The target is the central Cas2-like domain-containing protein of the PaaX-like transcriptional repressor type, from the Parcubacteria group: MLYRIDEIQLKKPTIWDKKWRLIMFDIPHNKKASRDALRAKLRQLDFYPLQKSVFVTPYPCEDEIDFIGSVFGVRSHILILSLPTFSEDGTWQNYFNLKKL

The starting binder is an antibody Fv: VH: QVQLVQSGAEVRKPGASVKVSCKASGDTNNLTIISWVRQAPGQGLEWMGGIFPTQNKPNYAQAFQGRVTITANESTSTAYMELSSLRSEDTAIYYCARQLILEPGKVYWGAGTLVTVSS VL: DIQMTQSPSTLSASIGDRVTITCRASEGIDDDLAWYQQKPGKAPKLLIYKASSLQSGAPSRFSGSGSGTDFTLTISSLQPDDFATYYCQQSELRRPTFGGGTKLEIK

This is the structural model for those sequences.
């Protein structure tokens, strides 16, 4: 199990489906170590941090988040929102190099 | 511009329930959270809970867990807050607030709904 | 929940005074802090978001500072319109929480 968590990667399709995925979590303080591990893993996977507990990616990630959340024992504290692209998302598109598309 | 229209003032007896509505108009943006915040006379602001309308996923303050139910209807752009087992201490103005997820400077507040609980 | 400790609870000041209000979070919140002004009978009004960003239309005499756990709202020269109650809010989207408030009164 731990070896798979260290190897997990997001699939990054060459054609963006014009959707954002927000990863939001509300992990209680008595699970702080798991919260910190989740946050570190999201940064390792190049999610863009909006807040300490809010991250965004343009890539499909539900299966990967399900796995990560299960490994850290916090899946029930994670909410995934799917959002359409919008006119003011240029900073995010630049971060993920999406404008060439 | 976004306007939040809340339902009118309510009077209830102790032990009853009350349901307050909050309708957003002039807004097509789905990137929001709706929060409910109350303020008892002479007291501070107290966050009760919120909902992500597109996911219909409520979250509640610990103090209100079990007494509050927050729901949303996307097709009417309306959120609801129901508070049960009312006590006189629940007399307050109940505000809804609409926060744009991506623009922290854009928060829209309703005018508030007075709920009076008296025997 | 993250507790927000706001001080002082009441502040008496004169027009022209420099006023400072503080807010402390029970754990680090980076810069996810807002300041609200509220006058009697009205909904709260956002003044500062992200700890230090002044809301459009707010007077430039208002400023916010801090990050992590310790935050400050400053009014550089108090005006008659500034007598109100001020609230800090840790503004994480899932579970925001308010400070207890500071009532700013005329001396």
């Amino acid at each position: 199990m731990l070896y798979r968590i260290d190897e997990i990667q997001l699939k990054k399709p060459t054609i963006w489906d014009k959707k954002w995925r927000l990863i939001m979590f509300d992990i209680p303080h008595n699970k702080k170590a798991s919260r910190d591990a989740l946050r570190a893993k999201l940064r390792q996977l190049d999610f863009y941090p909006l807040q300490k507990s809010v991250f965004v990616t343009p890539y499909p990630c539900e299966d990967e988040i399900d796995f990560i959340g299960s490994v850290f024992g916090v899946r029930s504290h994670i909410l995934i929102l799917s959002l359409p692209t919008f006119s003011e998302d240029g900073t995010w598109q630049n971060y993920f190099n999406l404008k060439k598309l | 511009q976004v306007q939040l229209v809340q339902s009118g003032a309510e009077v209830r007896k102790p032990g009853a329930s009350v349901k307050v509505s909050c309708k957003a108009s002039g807004d097509t943006n789905n990137l929001t959270i709706i929060s409910w915040v109350r303020q008892a006379p002479g007291q501070g602001l107290e966050w009760m809970g919120g909902i992500f309308p597109t996911q219909n996923k409520p979250n509640y303050a610990q103090a209100f867990q079990g007494r509050v139910t927050i729901t949303a209807n996307e097709s009417t752009s309306t959120a609801y807050m129901e508070l049960s087992s009312l006590r006189s201490e629940d007399t307050a103005i109940y505000y809804c607030a609409r926060q744009l997820i991506l623009e922290p400077g854009k928060v829209y507040w309703g005018a508030g709904t007075l709920v009076t609980v008296s025997s | 929940d993250i507790q927000m400790t706001q001080s002082p609870s009441t502040l008496s000041a004169s027009i022209g005074d420099r006023v400072t209000i503080t807010c402390r979070a029970s754990e680090g919140i980076d810069d996810d802090l807002a300041w609200y002004q509220q006058k009697p009978g009205k909904a709260p009004k956002l003044l500062i978001y992200k700890a230090s960003s002044l809301q459009s239309g707010a007077p430039s005499r208002f400023s916010g500072s801090g990050s992590g756990t310790d935050f400050t709202l400053t009014i550089s020269s108090l005006q008659p319109d500034d007598f109100a109650t001020y609230y800090c809010q840790q503004s994480e989207l899932r579970r925001p929480t308010f400070g207890g408030g500071t009532k700013l009164e005329i001396k």

Binder residues carry the prefix VH or VL, and all others belong to the target. Numbering is sequential along each chain.

The site combines hydrophobic strand residues, including M24, L79, L81 and L83, with polar ones such as D26, R35, Q51 and K52. At the start, VH covers much of the hydrophobic surface, while VL meets the polar residues and shares M24. All structures and binding effects here are computed estimates that await experimental confirmation.

## Variant 1: VL L93I

Q: How would binding shift if the binder took on VL L93I?

A: It would probably not shift. VL L93, in CDR-L3, rests against M24 and hydrogen-bonds to Q51 through its backbone. Isoleucine keeps the bond but loses M24, while VH L31 picks up L81. A similarly hydrophobic side chain seems acceptable. The starting Fv remains the working design.

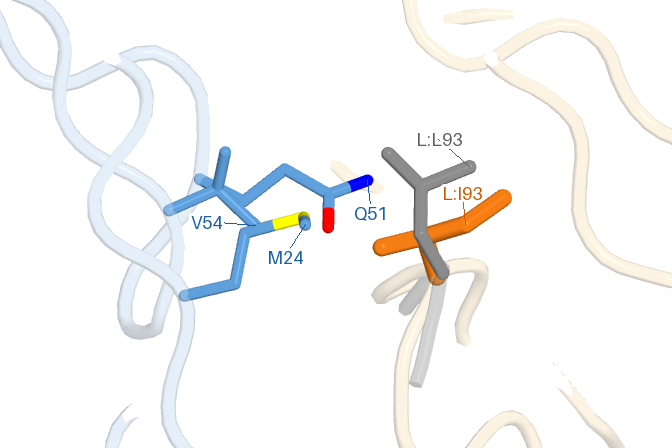
VL L93I, with the old side chain gray, the new one orange, and target residues M24, Q51 and V54 blue. Only one of the repeated predictions is pictured each time, with dashes for its possible hydrogen bonds; a bond that most other predictions lack is treated as absent in the text.

## Variant 2: VL E27L

Q: Is binding increased, decreased or unchanged by VL E27L?

A: Decreased, by prediction. VL E27, in CDR-L1, forms a salt bridge with the helix residue R35. Leucine cannot pair with that charge, a plausible cause, though the variant has no reliable modelled pose. The mutation is dropped.

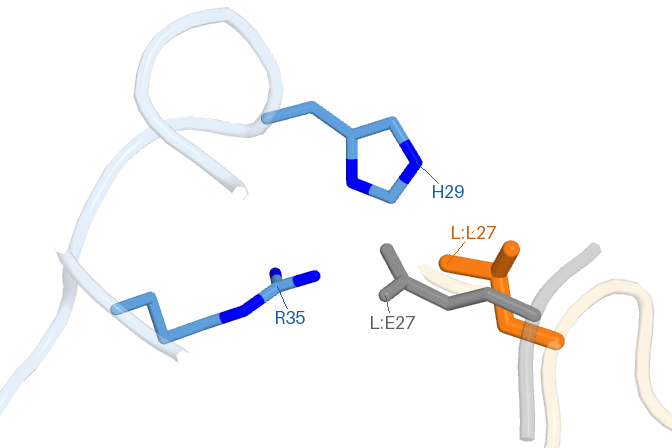
VL E27L beside H29 and R35.

## Variant 3: VH N59H

Q: Is binding preserved with VH N59H?

A: Yes, it is predicted to be essentially preserved. VH N59, in CDR-H2, only grazes D26, and histidine makes no consistent contact, so little appears to be at stake. The working design keeps asparagine.

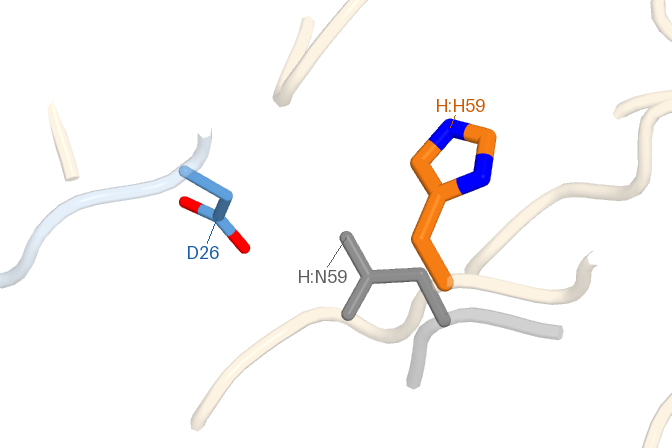
VH N59H with D26.

## Variant 4: VH N59K and VL L93M

Q: Should I prioritize VH N59K with VL L93M when choosing binders to make?

A: No; predicted binding falls. Lysine adds charge at a peripheral position, and methionine puts a longer, more flexible chain where leucine meets M24. The new pose is too uncertain to interpret, and neither mutation can be blamed alone. Both are discarded.

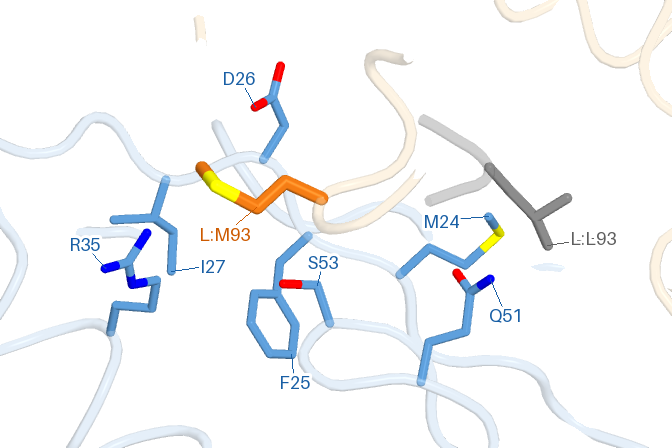
VL L93M laid onto the earlier design's pose, near M24, D26, R35 and Q51.

## Variant 5: VL L93T

Q: With VL L93T, would the binder hold the target more firmly?

A: No, far less firmly in the prediction. Threonine is shorter than leucine and brings a hydroxyl to the position beside M24. Burying that polar group may be costly, although no dependable pose confirms this. Leucine stays.

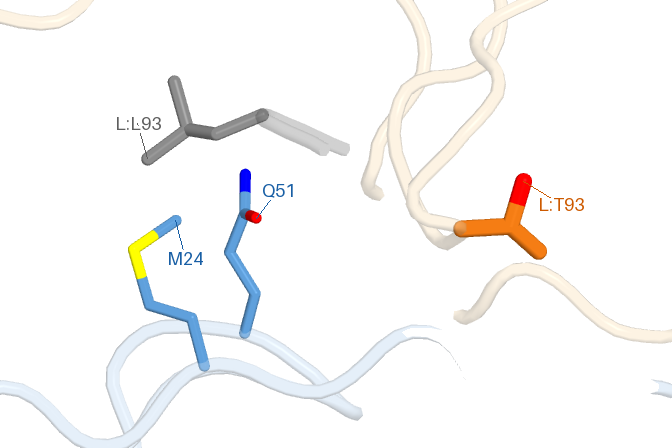
VL L93T superimposed on the earlier design's pose, with M24 and Q51.

## Variant 6: VL L93Q

Q: Is binding diminished with VL L93Q?

A: Yes, predicted binding is greatly diminished. Glutamine replaces the leucine against M24 with a polar amide, and its contacts cannot be assigned. Since a shorter and a longer polar residue both fare badly, polarity is a likelier problem than length. The working design is unchanged.

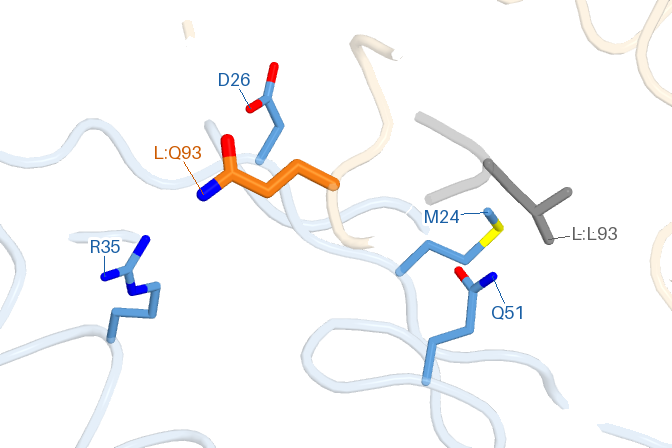
VL L93Q placed on the earlier design's pose, among M24, D26, R35 and Q51.

## Variant 7: VH L102M

Q: How would binding respond to VH L102M?

A: It would probably stay about the same. VH L102, in CDR-H3, lies against the aromatic residues F86 and W92, as does methionine, so this patch seems to accept either nonpolar chain. VH Q55 gains a hydrogen bond to the S82 backbone without evident benefit. Leucine is retained.

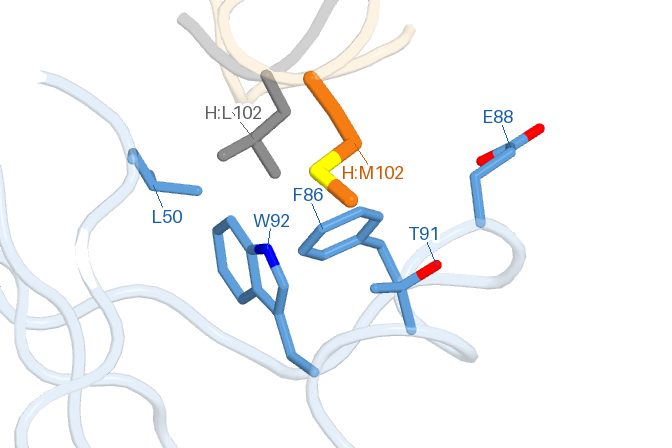
VH L102M with L50, F86 and W92.

## Variant 8: VH F52G

Q: Classify the effect of VH F52G on binding as increased, decreased or unchanged.

A: Sharply decreased, as computed. The ring of VH F52, in CDR-H2, sits on M24, L79 and L81. Glycine has no side chain and presumably leaves this hydrophobic surface uncovered, though no trustworthy pose emerges. Phenylalanine stays.

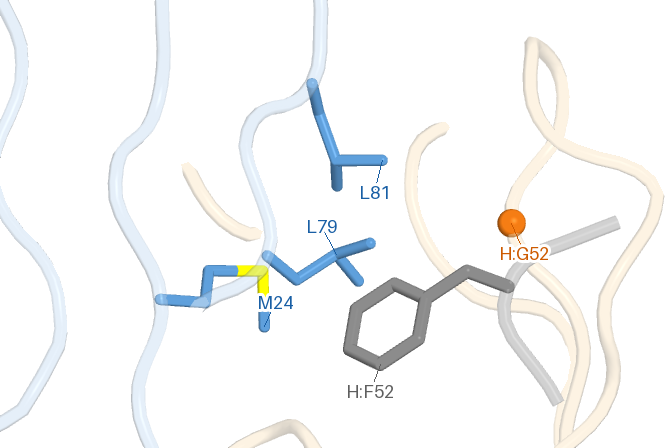
VH F52G with M24, L79 and L81.

## Variant 9: VL R94F

Q: Is binding preserved with VL R94F?

A: Preserved and greatly improved, the prediction says. VL R94, in CDR-L3, contacts M24 and D26 and hydrogen-bonds to the M24 backbone. Phenylalanine gives up that bond but extends the packing to F25. Elsewhere, VH I101 reaches M24, VH L102 reaches L22, and VL E27 forms a salt bridge with K52.

The VH Q55 contact with L81 disappears, along with the VL S91 backbone bond to Q51 and the VL R95 salt bridge to D26. A ring may suit this partly hydrophobic surface because it is cheaper to remove from water than arginine's charge. VL R94F joins the working design.

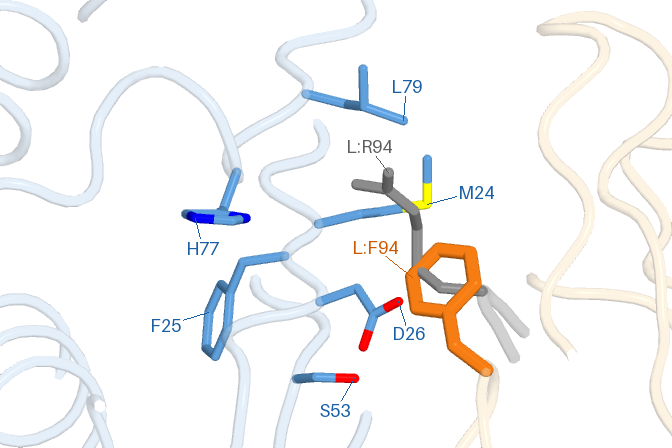
VL R94F beside M24, F25 and D26.

## Variant 10: VH F52I and VL E27W

Q: Does VH F52I with VL E27W deserve priority?

A: No; binding is expected to fall. Isoleucine only brushes M24 and L79 and loses L81, where phenylalanine packs closely. Tryptophan leans on H29 but forfeits glutamate's salt bridges to R35 and K52. VH Q55 regains L81 and VL R95 again pairs with D26, apparently without compensating. Either mutation could be responsible, and neither is kept.

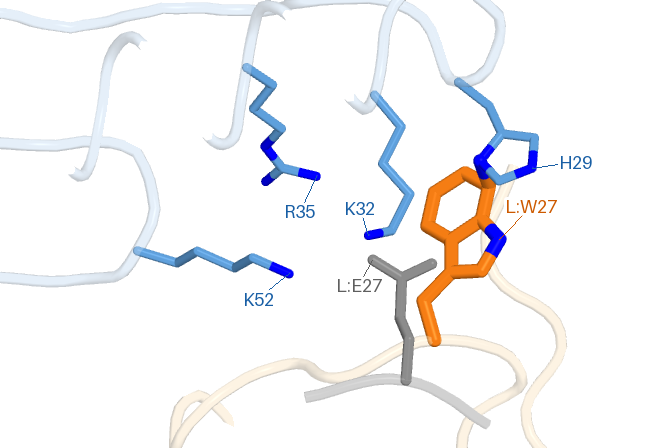
VL E27W with H29, K32, R35 and K52.

## Variant 11: VL L93V

Q: Would VL L93V give the binder a firmer hold?

A: Yes, a firmer hold is predicted. In the working design, VL L93 now contacts V54 instead of M24. Valine keeps that contact and the backbone bond to Q51, and also nestles against Q51.

Valine resembles threonine in shape but lacks the hydroxyl, which suggests a preference for compact, nonpolar residues. The comparison is imperfect, because only valine is tested alongside VL F94. VL L93V is carried forward.

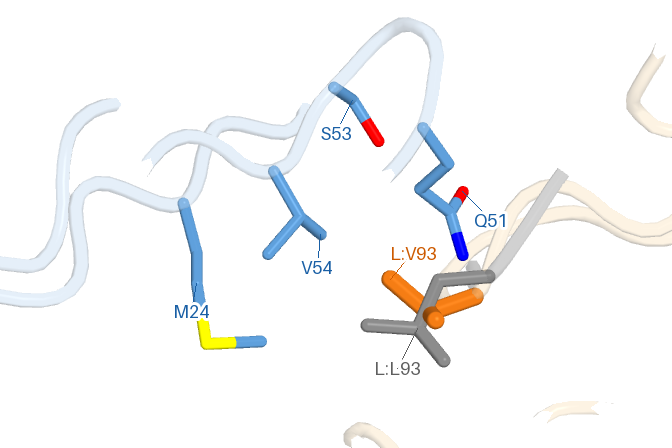
VL L93V among M24, Q51, S53 and V54.

## Variant 12: VL D32E

Q: Does VL D32E diminish binding?

A: Yes, modelled binding is diminished. VL D32, in CDR-L1, touches Q51 and hydrogen-bonds to the K52 backbone. Glutamate keeps Q51 but loses the bond, perhaps because its extra carbon misplaces the carboxylate.

Salt bridges from VL E27 to K52 and VL D30 to R39 also go, as does the VH L102 contact with L22. New packing of VH Q55 against L81 and VL D30 against K52 seems insufficient in exchange. Aspartate stays.

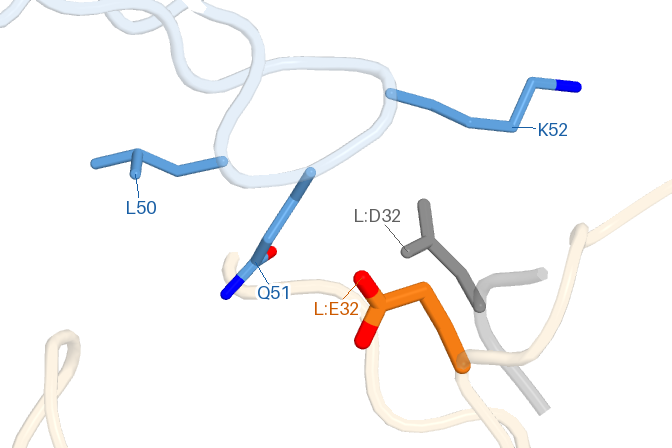
VL D32E beside L50, Q51 and K52.

## Variant 13: VL I29M

Q: How would binding shift with VL I29M?

A: It would likely weaken greatly. Both isoleucine and methionine merely skim K52. VL E27 loses its salt bridge to K52 and VH Q55 gains L81, but these changes hardly explain so large an effect. Isoleucine may support the shape of CDR-L1, and the working design retains it.

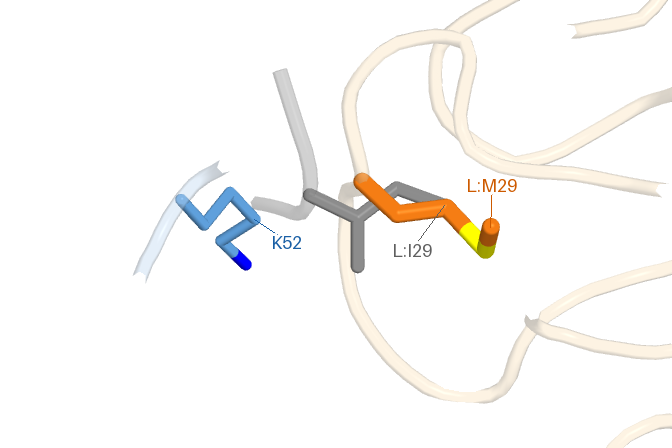
VL I29M with K52.

## Variant 14: VH Q55R and VH K57Y

Q: Is binding increased, decreased or unchanged by VH Q55R with VH K57Y?

A: Increased, by prediction. In CDR-H2, VH Q55 makes only glancing contact with L79 and L81, while VH K57 lies against L79. The new arginine takes over the L79 packing and hydrogen-bonds to the I80 backbone. The tyrosine rests against D26 and hydrogen-bonds to it. These added bonds may anchor the loop, but the mutations' separate contributions are unknown. Both enter the working design.

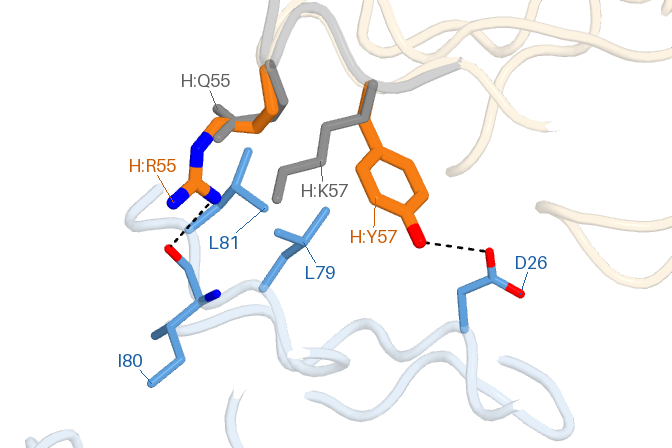
VH Q55R and VH K57Y with D26, L79, I80 and L81.

## Variant 15: VH F52L and VH K106M

Q: Is binding preserved with VH F52L and VH K106M?

A: No, predicted binding is reduced. Leucine loses phenylalanine's contact with M24 and scarcely reaches L79 and L81. At VH 106, in CDR-H3, neither residue consistently meets the target. VH R55 moves from L79 to L81 and VH I101 gains a backbone bond to Q51, while VL E27 loses K32 and VL D30 loses its salt bridge to R43.

The missing ring is a plausible cause, consistent with the other VH F52 variants, but this pair does not isolate it. Neither mutation is adopted.

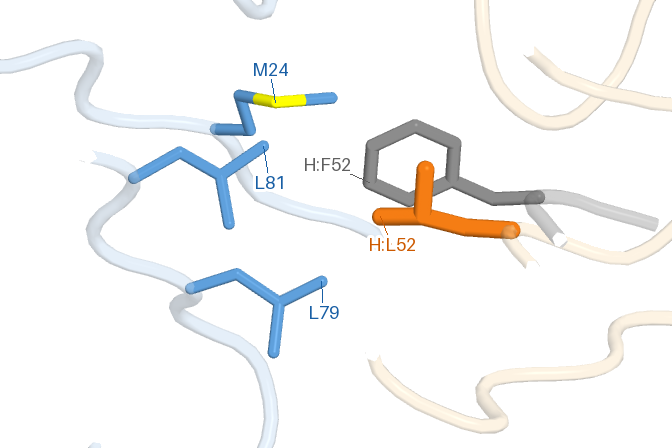
VH F52L with M24, L79 and L81.

## What the target wants

The best design carries VH Q55R, VH K57Y, VL L93V and VL R94F. It has a confidently modelled interface and is predicted to bind far better than the starting Fv.

Its sequence is: VH: QVQLVQSGAEVRKPGASVKVSCKASGDTNNLTIISWVRQAPGQGLEWMGGIFPTRNYPNYAQAFQGRVTITANESTSTAYMELSSLRSEDTAIYYCARQLILEPGKVYWGAGTLVTVSS VL: DIQMTQSPSTLSASIGDRVTITCRASEGIDDDLAWYQQKPGKAPKLLIYKASSLQSGAPSRFSGSGSGTDFTLTISSLQPDDFATYYCQQSEVFRPTFGGGTKLEIK

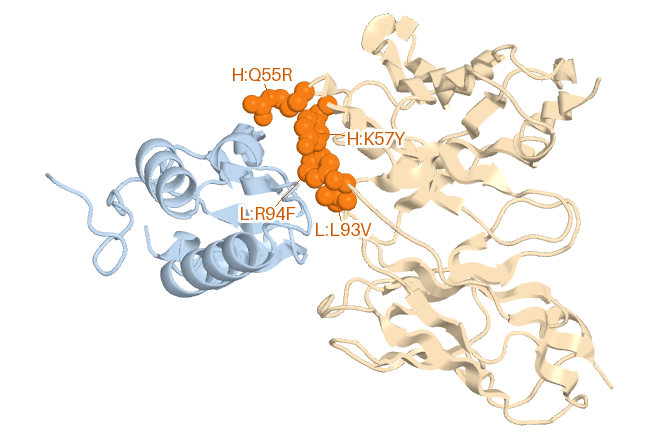
The final complex, with the target pale blue, the binder pale orange and the mutated side chains as orange spheres.

The predictions favor a hydrophobic center: phenylalanine at VH 52 over M24, L79 and L81, phenylalanine at VL 94 against M24 and F25, and a compact valine at VL 93 beside Q51 and V54. Leucine or methionine suits VH 102 against F86 and W92.

Around that center, they favor acidic VL E27 and VL D30 facing R35, K52, R39 and R43, and the short VL D32 bonding to the K52 backbone. VH R55 and VH Y57, as a pair, add hydrogen bonds to I80 and D26. The predictions argue against polar residues at VL 93, removing the VH F52 ring or the VL E27 charge, lengthening VL D32, and replacing VL I29 with methionine.